Scientist: The target is a Macro domain-containing protein.

Target sequence: MIKYYVQHNLLDSFEHSDFDAIVHGCNCFHTMGAGIAGEIARRFPVAVEADKRTEYSDWGKLGDYSVATTVYGDIINGYTQYRPGKCPRNQLYANIRELFTKLNVDYKGKVLGIPKIGAGIAGGNWDEIAEIIQDVTPDVGIVVLYL

Starting minibinder: MTVEERLRAFIEKNPPDLEVTPPTSDEGDWVVKLPPLSSSSDDPDPIEFKGTEEEARRFIRLVIRIMREVLRR

Co-folded model of the target and the binder:
Amino acid sequence: MIKYYVQHNLLDSFEHSDFDAIVHGCNCFHTMGAGIAGEIARRFPVAVEADKRTEYSDWGKLGDYSVATTVYGDIINGYTQYRPGKCPRNQLYANIRELFTKLNVDYKGKVLGIPKIGAGIAGGNWDEIAEIIQDVTPDVGIVVLYL
Amino acid sequence: MTVEERLRAFIEKNPPDLEVTPPTSDEGDWVVKLPPLSSSSDDPDPIEFKGTEEEARRFIRLVIRIMREVLRR
């Protein structure tokens, strides 16, 4: 469950090993060019490599994720939308629900750092997304970092 | 009790939204506040830190480390 909000750069915290993993939203087309995903691609090329090992344009990875392991912890590429840009909210929310349901199992007892995932260019409402995350993450600790 | 021990007790009891206010001039302080995520009539006054940019960054890292430790319990 989300327990804390922090006004701080997510990647600055990640480089201090503050989290077991960080999560960011990805499309299915290997485009990590904008927002936090663009900064992750610049600072941690291994995240791009992990994304590129998945099938290009694959609908089947929606609600799933790929992982880059670093010395600071894991970078999770969460497949929250098919195409880059704005995503229909009902599809975005269903993908976020499935993603965090999986992370709750796979990262049980761990601490995740996340941005306001899906609330930027994708066009989601953060209050609604946060409720979805709260519903499906009883077994992980989540800190939301925002600017 | 140490400053860190008081800070940890506050964070455990009063889950905060950590907020940062940069100075309005080159000579002003950076302000870090720990207001509660939700309002309550019984909420304590938020913890407030003032200092240079470097001092504020160290305080933010201390708070995040405490948050992680509380979450791992």
């Amino acid at each position: 469950m989300i327990k804390y909000y922090v006004q701080h750069n997510l990647l600055d915290s990640f480089e201090h090993s503050d989290f077991d993993a960080i999560v960011h939203g990805c499309n299915c087309f290997h485009t990590m060019g904008a927002g936090i995903a663009g900064e992750i691609a610049r600072r941690f090329p291994v995240a791009v490599e992990a994304d590129k090992r998945t099938e290009y344009s694959d609908w089947g990875k929606l609600g799933d994720y790929s992982v880059a392991t670093t010395v600071y912890g894991d970078i999770i590429n969460g497949y929250t939308q098919y195409r880059p840009g704005k995503c229909p909210r009902n599809q975005l929310y269903a993908n976020i629900r499935e993603l965090f349901t999986k992370l709750n199992v796979d990262y049980k007892g761990k601490v995740l750092g996340i941005p306001k995932i899906g609330a930027g260019i994708a066009g989601g409402n953060w209050d609604e997304i946060a409720e979805i995350i709260q519903d499906v993450t009883p077994d992980v600790g989540i800190v939301v970092l925002y600017l | 009790m140490t400053v860190e021990e008081r800070l940890r007790a506050f964070i455990e009891k009063n889950p905060p939204d950590l907020e940062v206010t940069p100075p309005t001039s080159d000579e002003g302080d950076w302000v870090v506040k720990l207001p509660p995520l939700s309002s309550s009539s019984d909420d304590p006054d938020p913890i407030e830190f003032k200092g240079t940019e470097e001092e504020a960054r160290r305080f933010i890292r201390l708070v995040i480390r405490i948050m992680r430790e509380v979450l791992r319990r």

All structures and binding effects here are model predictions, and experiments might show otherwise.

The binder's Pro15 touches target Tyr4, and its strand residues Asp17 and Leu18 hydrogen-bond to target Tyr146 and the Tyr5/Gln7 backbone, respectively. Its Arg61 bonds to target His16. True or false: Pro15Ser+Asp17Asn+Leu18Ala+Arg61Phe would boost affinity.

Colleague: False; predicted affinity drops sharply, with no reliable pose. Alanine may cover target Val6 less well than leucine, and phenylalanine cannot make arginine's hydrogen bond.

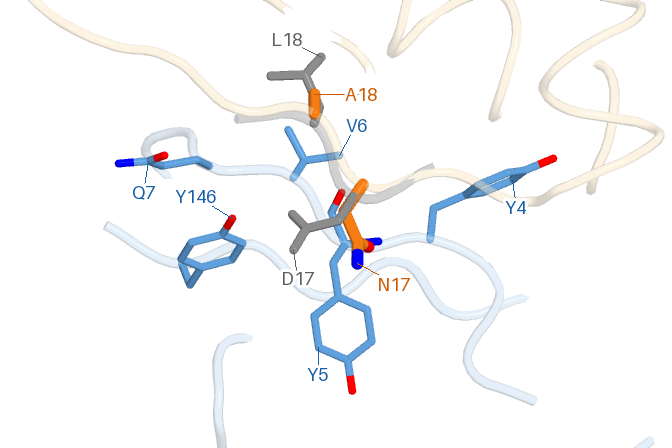
Leu18Ala and Asp17Asn overlaid on the earlier pose near target Val6 and Tyr146, with old side chains gray, new ones orange and target residues blue. Here and below, any dashes link polar atoms that lie close in one sampled model; the description keeps to bonds found in a majority of the models.

Scientist: The binder's Ile11 meets target Tyr4, its Val20 bonds to target Gln7, and its Leu18 and Ile64 cover target Val6. Does Ile11Ala+Leu18Asp+Val20Ile+Ile64Arg disrupt association?

Colleague: Yes, severely: no convincing complex is predicted. Putting two charges against that greasy valine is probably costly.

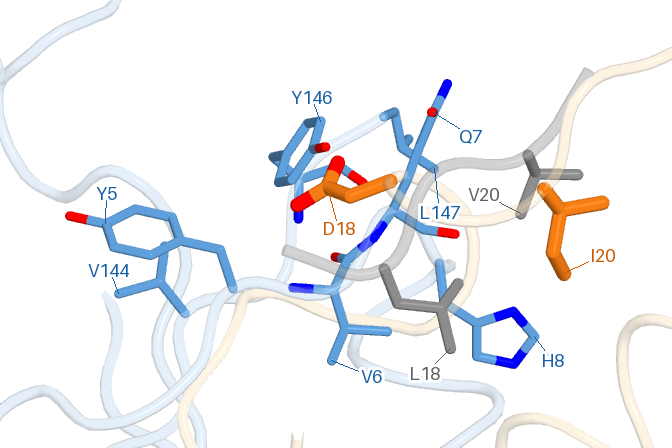
Leu18Asp and Val20Ile overlaid on the earlier pose near target Val6 and Gln7.

Scientist: The binder's helical Leu71 nestles among target Lys3, Tyr4, Val111 and Gly141. Would replacing it and two strand contacts, Asp17Gly+Leu18Arg+Leu71Tyr, hurt the grip?

Colleague: Yes, predicted binding weakens greatly and the pose becomes uncertain. Glycine may loosen the strand, while tyrosine could crowd leucine's niche.

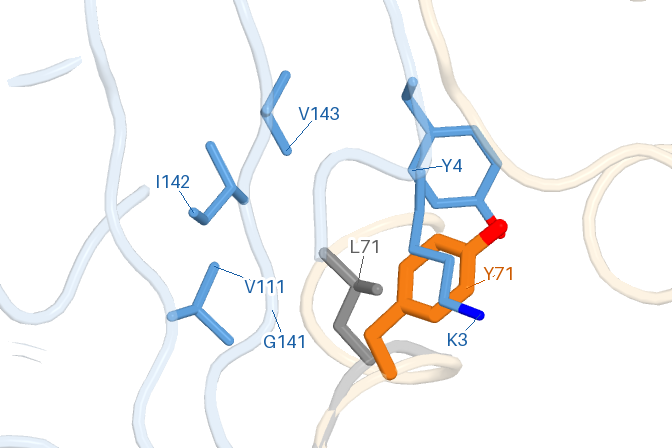
Leu71Tyr overlaid on the earlier pose near target Tyr4 and Val111.

Scientist: Binder Leu37 rests on target Tyr5, binder Met67 covers target Tyr4 and Val6, and binder Arg72 salt-bridges target Asp20. Does Leu18Arg+Leu37Met+Met67Leu+Arg72Leu weaken or strengthen the grip?

Colleague: It weakens the predicted grip badly, leaving no trustworthy pose. Leucine cannot keep the salt bridge, and arginine probably suits target Val6 poorly.

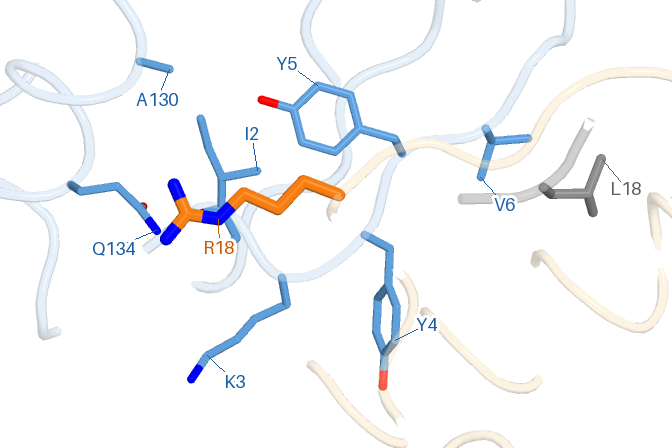
Leu18Arg overlaid on the earlier pose near target Tyr4 and Val6.

Scientist: Binder Glu19 grazes target Gln7 and Tyr146, and binder Ile60 contacts target His8. How does Glu19Met+Ile60Trp+Leu71Met+Arg72Gly affect the bound state?

Colleague: The modelled complex is strongly destabilised, its geometry unclear. Glycine removes the salt bridge and favors helices poorly; tryptophan may also be too large.

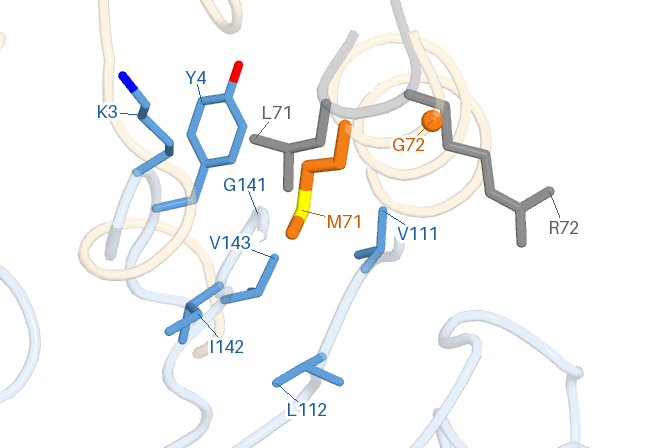
Leu71Met and Arg72Gly overlaid on the earlier pose near target Tyr4 and Val111.

Scientist: True or false: Val20Tyr+Leu37Phe+Arg61Asn, at the binder's contacts with target Gln7, Tyr5 and His16, would raise affinity.

Colleague: False; computed affinity falls steeply, without a dependable pose. Asparagine may be too short to reach the histidine, or the new rings may fit awkwardly.

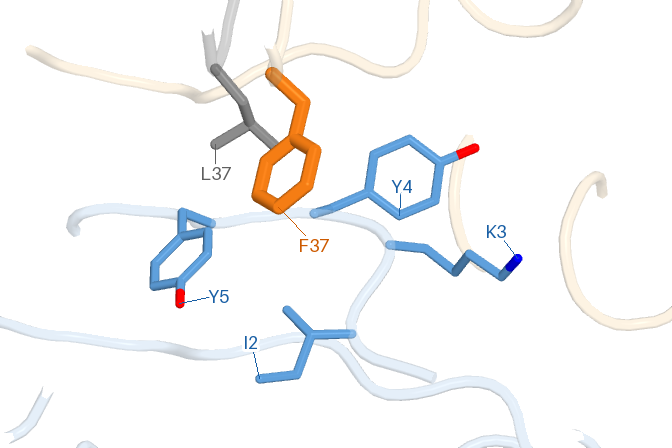
Leu37Phe near target Tyr4 and Tyr5.

Scientist: The binder's Arg68 bonds to the target's Ser17 backbone and, like binder Ile64, touches target Asp18. Does Glu19Leu+Ile64Val+Arg68Pro disrupt association?

Colleague: Yes, heavily; the prediction finds no clear arrangement. Proline lacks the backbone hydrogen a helix needs, so it could distort this contact helix.

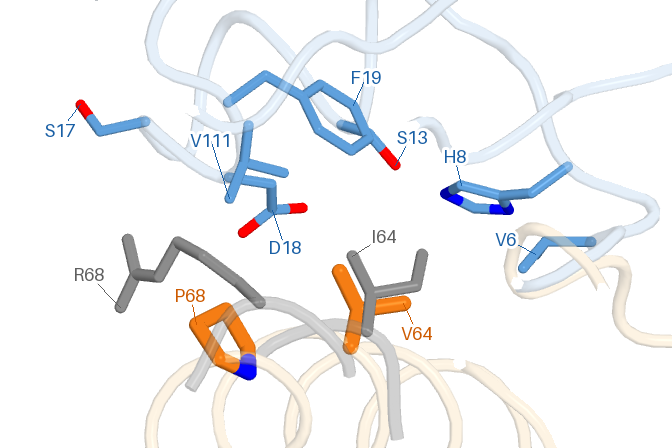
Ile64Val and Arg68Pro overlaid on the earlier pose near target Val6 and Ser17.

Scientist: Would Ile64Tyr+Met67Trp+Arg68Tyr, on the binder's helix face against target Tyr4, Val6 and Asp18, hurt the grip?

Colleague: Yes, a large loss is predicted, with no credible pose. Three bulky rings plausibly hold the helix away from the target.

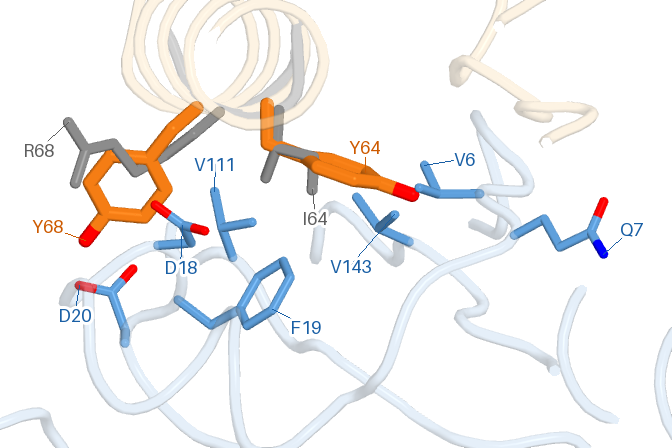
Ile64Tyr and Arg68Tyr overlaid on the earlier pose near target Val6 and Asp18.

Scientist: Binder Val70 only brushes target Tyr4, which binder Pro15 and Leu71 contact more fully. Does Pro15Leu+Ile60Thr+Val70Ala+Leu71Phe weaken or strengthen binding?

Colleague: Predicted binding is much weaker, and its geometry unresolved. Phenylalanine may fit leucine's niche poorly, and threonine offers target His8 less nonpolar surface.

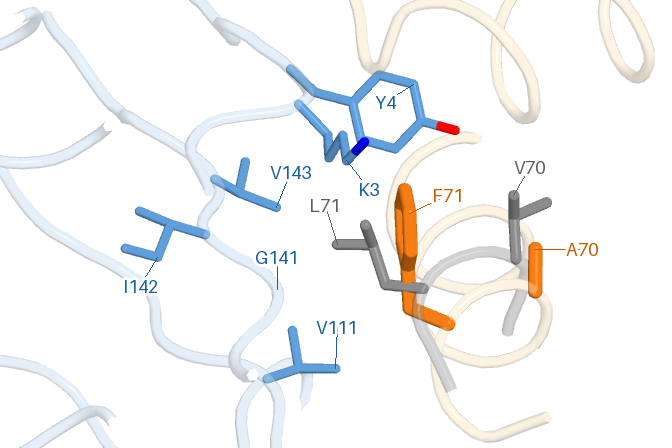
Leu71Phe and Val70Ala overlaid on the earlier pose near target Tyr4 and Val111.

Scientist: How would you characterise Ile11Leu+Val20Glu+Val70Trp, which changes two binder residues near target Tyr4 and one bonded to target Gln7?

Colleague: The predicted bound state is greatly destabilised, with no firm pose. Glutamate favors strands less than valine, and tryptophan could crowd the tyrosine.

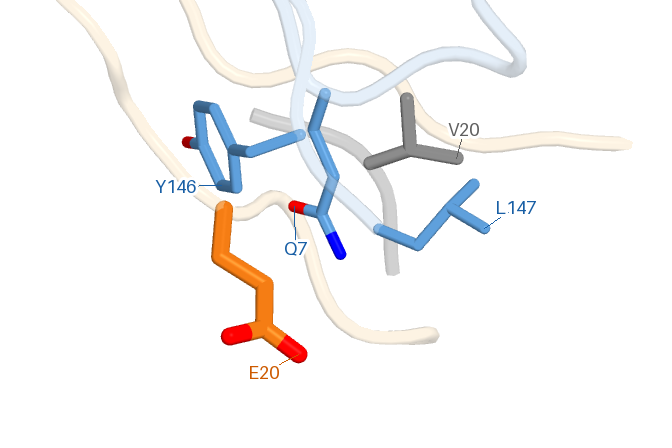
Val20Glu overlaid on the earlier pose near target Gln7 and Tyr146.

Scientist: True or false: Glu19Leu+Arg61Thr+Ile64Ala, at binder positions facing target Tyr146, His16 and Val6, would boost affinity.

Colleague: False; expected affinity plunges and the placement is unreliable. Shortening two helix side chains may leave gaps in the interface.

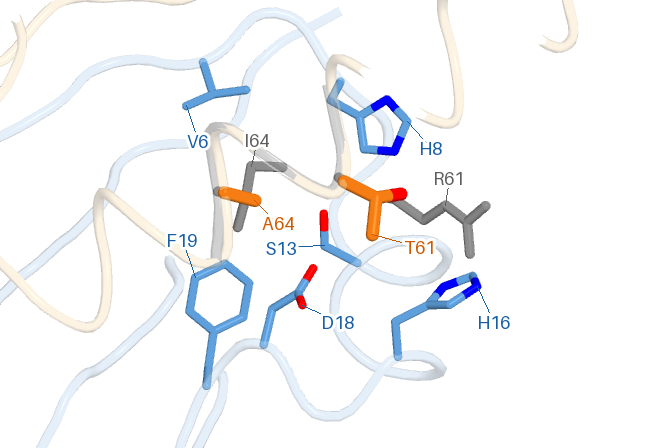
Ile64Ala and Arg61Thr overlaid on the earlier pose near target Val6 and His16.

Scientist: Binder Asp17 bonds to target Tyr146 and leans on target Tyr5, while binder Glu19 and Val20 lie by target Gln7. Does Asp17Met+Glu19Asn+Val20Tyr disrupt association?

Colleague: Yes, predicted association weakens. The binder's Met17 keeps the Tyr5 contact, its Asn19 takes over the Tyr146 bond, and its Tyr20 bonds to and touches Gln7. Binder Arg61 loses its bond to target His16, but the contacts don't clearly explain the decline.

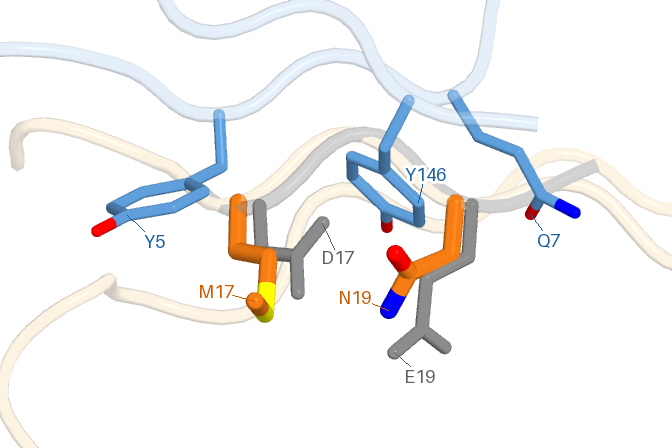
Asp17Met and Glu19Asn near target Tyr5, Gln7 and Tyr146.

Scientist: Binder Pro16 touches target Tyr4, binder Arg57 has no lasting contact, and binder Ile64 meets target Val6 and Asp18. Would Pro16Ala+Arg57Glu+Ile64Leu hurt the grip?

Colleague: No, the predicted grip improves, and this becomes the best design so far. Binder Ala16 makes backbone hydrogen bonds with target Lys3 and Tyr5, probably helped by having the amide hydrogen proline lacks. Binder Glu57 bonds to target His8, and binder Leu64 additionally reaches target Phe19. Any of these could contribute. Meanwhile, binder Pro15 leaves target Tyr4, and binder Arg72 sits near the similarly charged target Lys110.

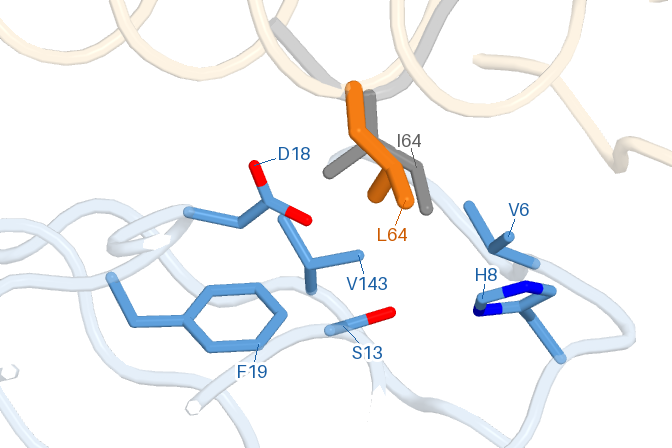
Ile64Leu near target Val6, Asp18 and Phe19.

Scientist: Building on that mutant, does Ala16Asn+Asp17Gly+Leu18Val+Met67Tyr weaken or strengthen the grip? It alters the binder's strand along target Lys3 to Gln7, and its helix over target Val6.

Colleague: The modelled grip weakens drastically, with no settled pose. Asparagine and glycine may undermine the strand, or tyrosine may crowd the helix contact.

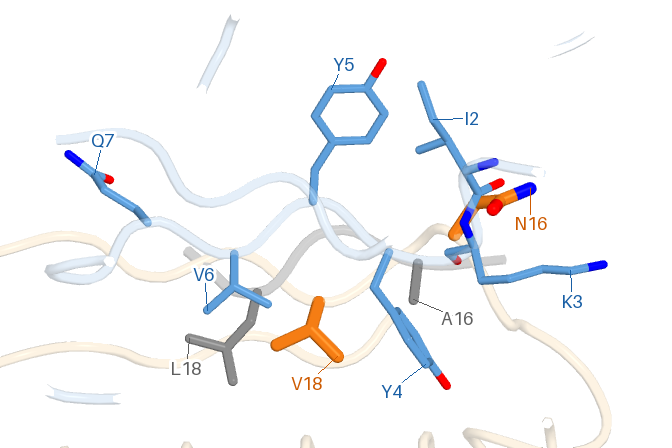
Leu18Val and Ala16Asn near target Lys3, Tyr5 and Val6.

Scientist: Binder Leu18 and Met67 both contact target Val6, whereas binder Pro22 has no regular partner. What does Leu18Asp+Pro22Asp+Met67Tyr do to the bound state?

Colleague: It is predicted to be far less stable, with an uncertain pose. Burying aspartate against valine is again a plausible cause.

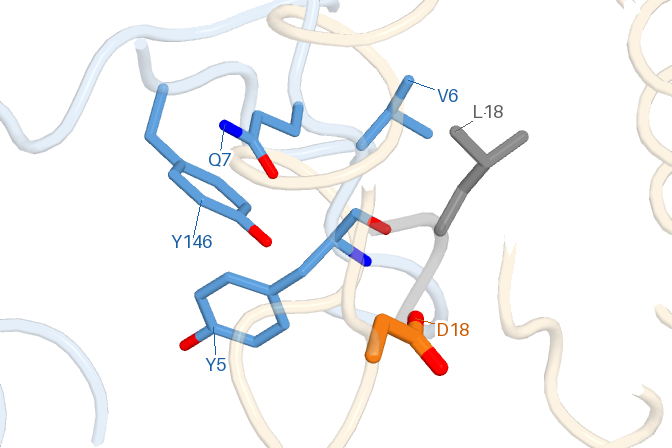
Leu18Asp overlaid on the earlier pose near target Tyr5 and Val6.

Scientist: Binder Ala16 pairs with target Lys3 and Tyr5, and binder Asp17 and Leu37 flank that tyrosine. True or false: Ala16Val+Asp17Val+Leu37Ala would boost affinity.

Colleague: False; predicted affinity is much lower. Binder Val16 touches target Tyr4 but keeps only the Tyr5 backbone bond. Binder Val17 still touches Tyr5 without bonding to target Tyr146, and binder Ala37 loses contact. Shorter pairing and reduced cover of Tyr5 may be responsible.

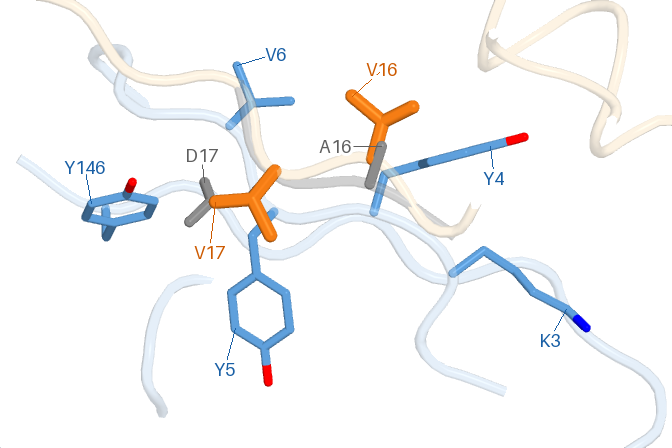
Ala16Val and Asp17Val near target Lys3, Tyr5 and Tyr146.

Scientist: Binder Ala9 and Pro35 make no consistent target contact, while its Asp17 and Leu18 touch target Tyr146, Tyr5 and Val6. Does Ala9Glu+Asp17Lys+Leu18Val+Pro35Lys disrupt association?

Colleague: No, predicted association improves, making this the best design so far. Binder Val18 retains the backbone bonds and Val6 contact, binder Lys17 lies against target Tyr5, and binder Ala16 now touches target Tyr4. Its Glu9 and Lys35 remain off the interface. Valine's preference for strands may help, though it also appeared in a much weaker mutant, and no replacement is isolated. The Tyr146 bond seems dispensable.

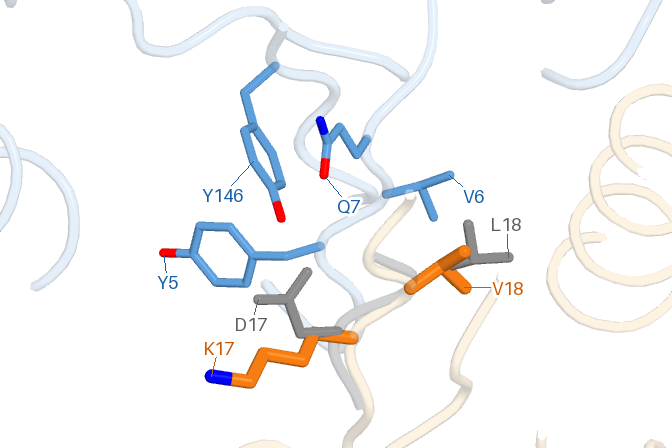
Leu18Val and Asp17Lys near target Tyr5, Val6 and Tyr146.

Scientist: In that design, binder Ile11 and Leu71 contact target Tyr4, and binder Lys17 and Val18 contact target Tyr5 and Val6. Would Ile11Arg+Lys17Arg+Val18Ile+Leu71Met hurt the grip?

Colleague: Yes, predicted binding falls a long way, leaving no reliable pose. Three replacements are conservative, so arginine at nonpolar position 11 is a suspect, though unproven.

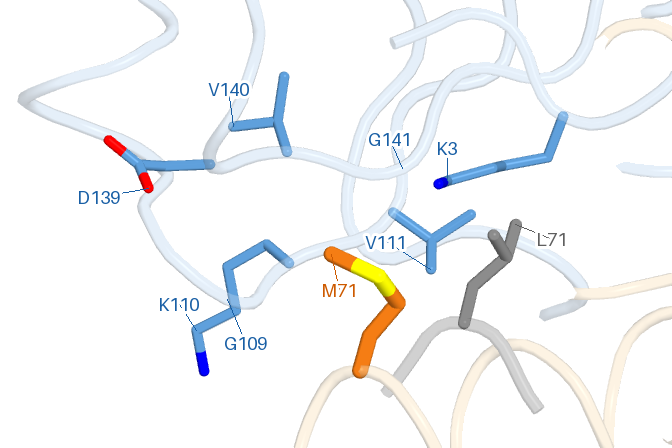
Leu71Met near target Lys3, Val111 and Gly141.

Scientist: Which design is best overall?

Colleague: The one carrying Pro16Ala+Arg57Glu+Ile64Leu and Ala9Glu+Asp17Lys+Leu18Val+Pro35Lys. It is predicted to bind far better than the start, with a confidently modelled interface.

Final sequence: MTVEERLREFIEKNPAKVEVTPPTSDEGDWVVKLKPLSSSSDDPDPIEFKGTEEEAERFIRLVLRIMREVLRR

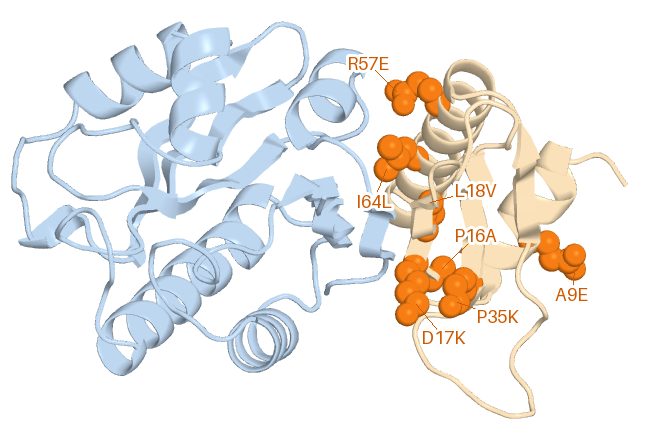
The final complex, with the target pale blue, the binder pale orange and changed side chains as orange spheres.

Scientist: What does this target want from a binder?

Colleague: The predictions favor a strand that pairs with the target's Lys3 to Gln7, with alanine at binder position 16 and valine at 18 and 20. They favor nonpolar, nonaromatic side chains around it: binder Ile11, Leu64, Met67 and Leu71 over target Tyr4, Val6, Phe19 and Val111, with binder Leu37 and the stem of Lys17 on target Tyr5.

At the edges, binder Glu57 and Ile60 meet target His8, binder Arg61 rests on target His16, and binder Arg68 and Arg72 salt-bridge target Asp20.

They disfavor charges against target Val6, bulky rings or proline on the contact helix, glycine in the strand, and trimming the nonpolar contacts. Every mutant combines several replacements, so these preferences remain inferences.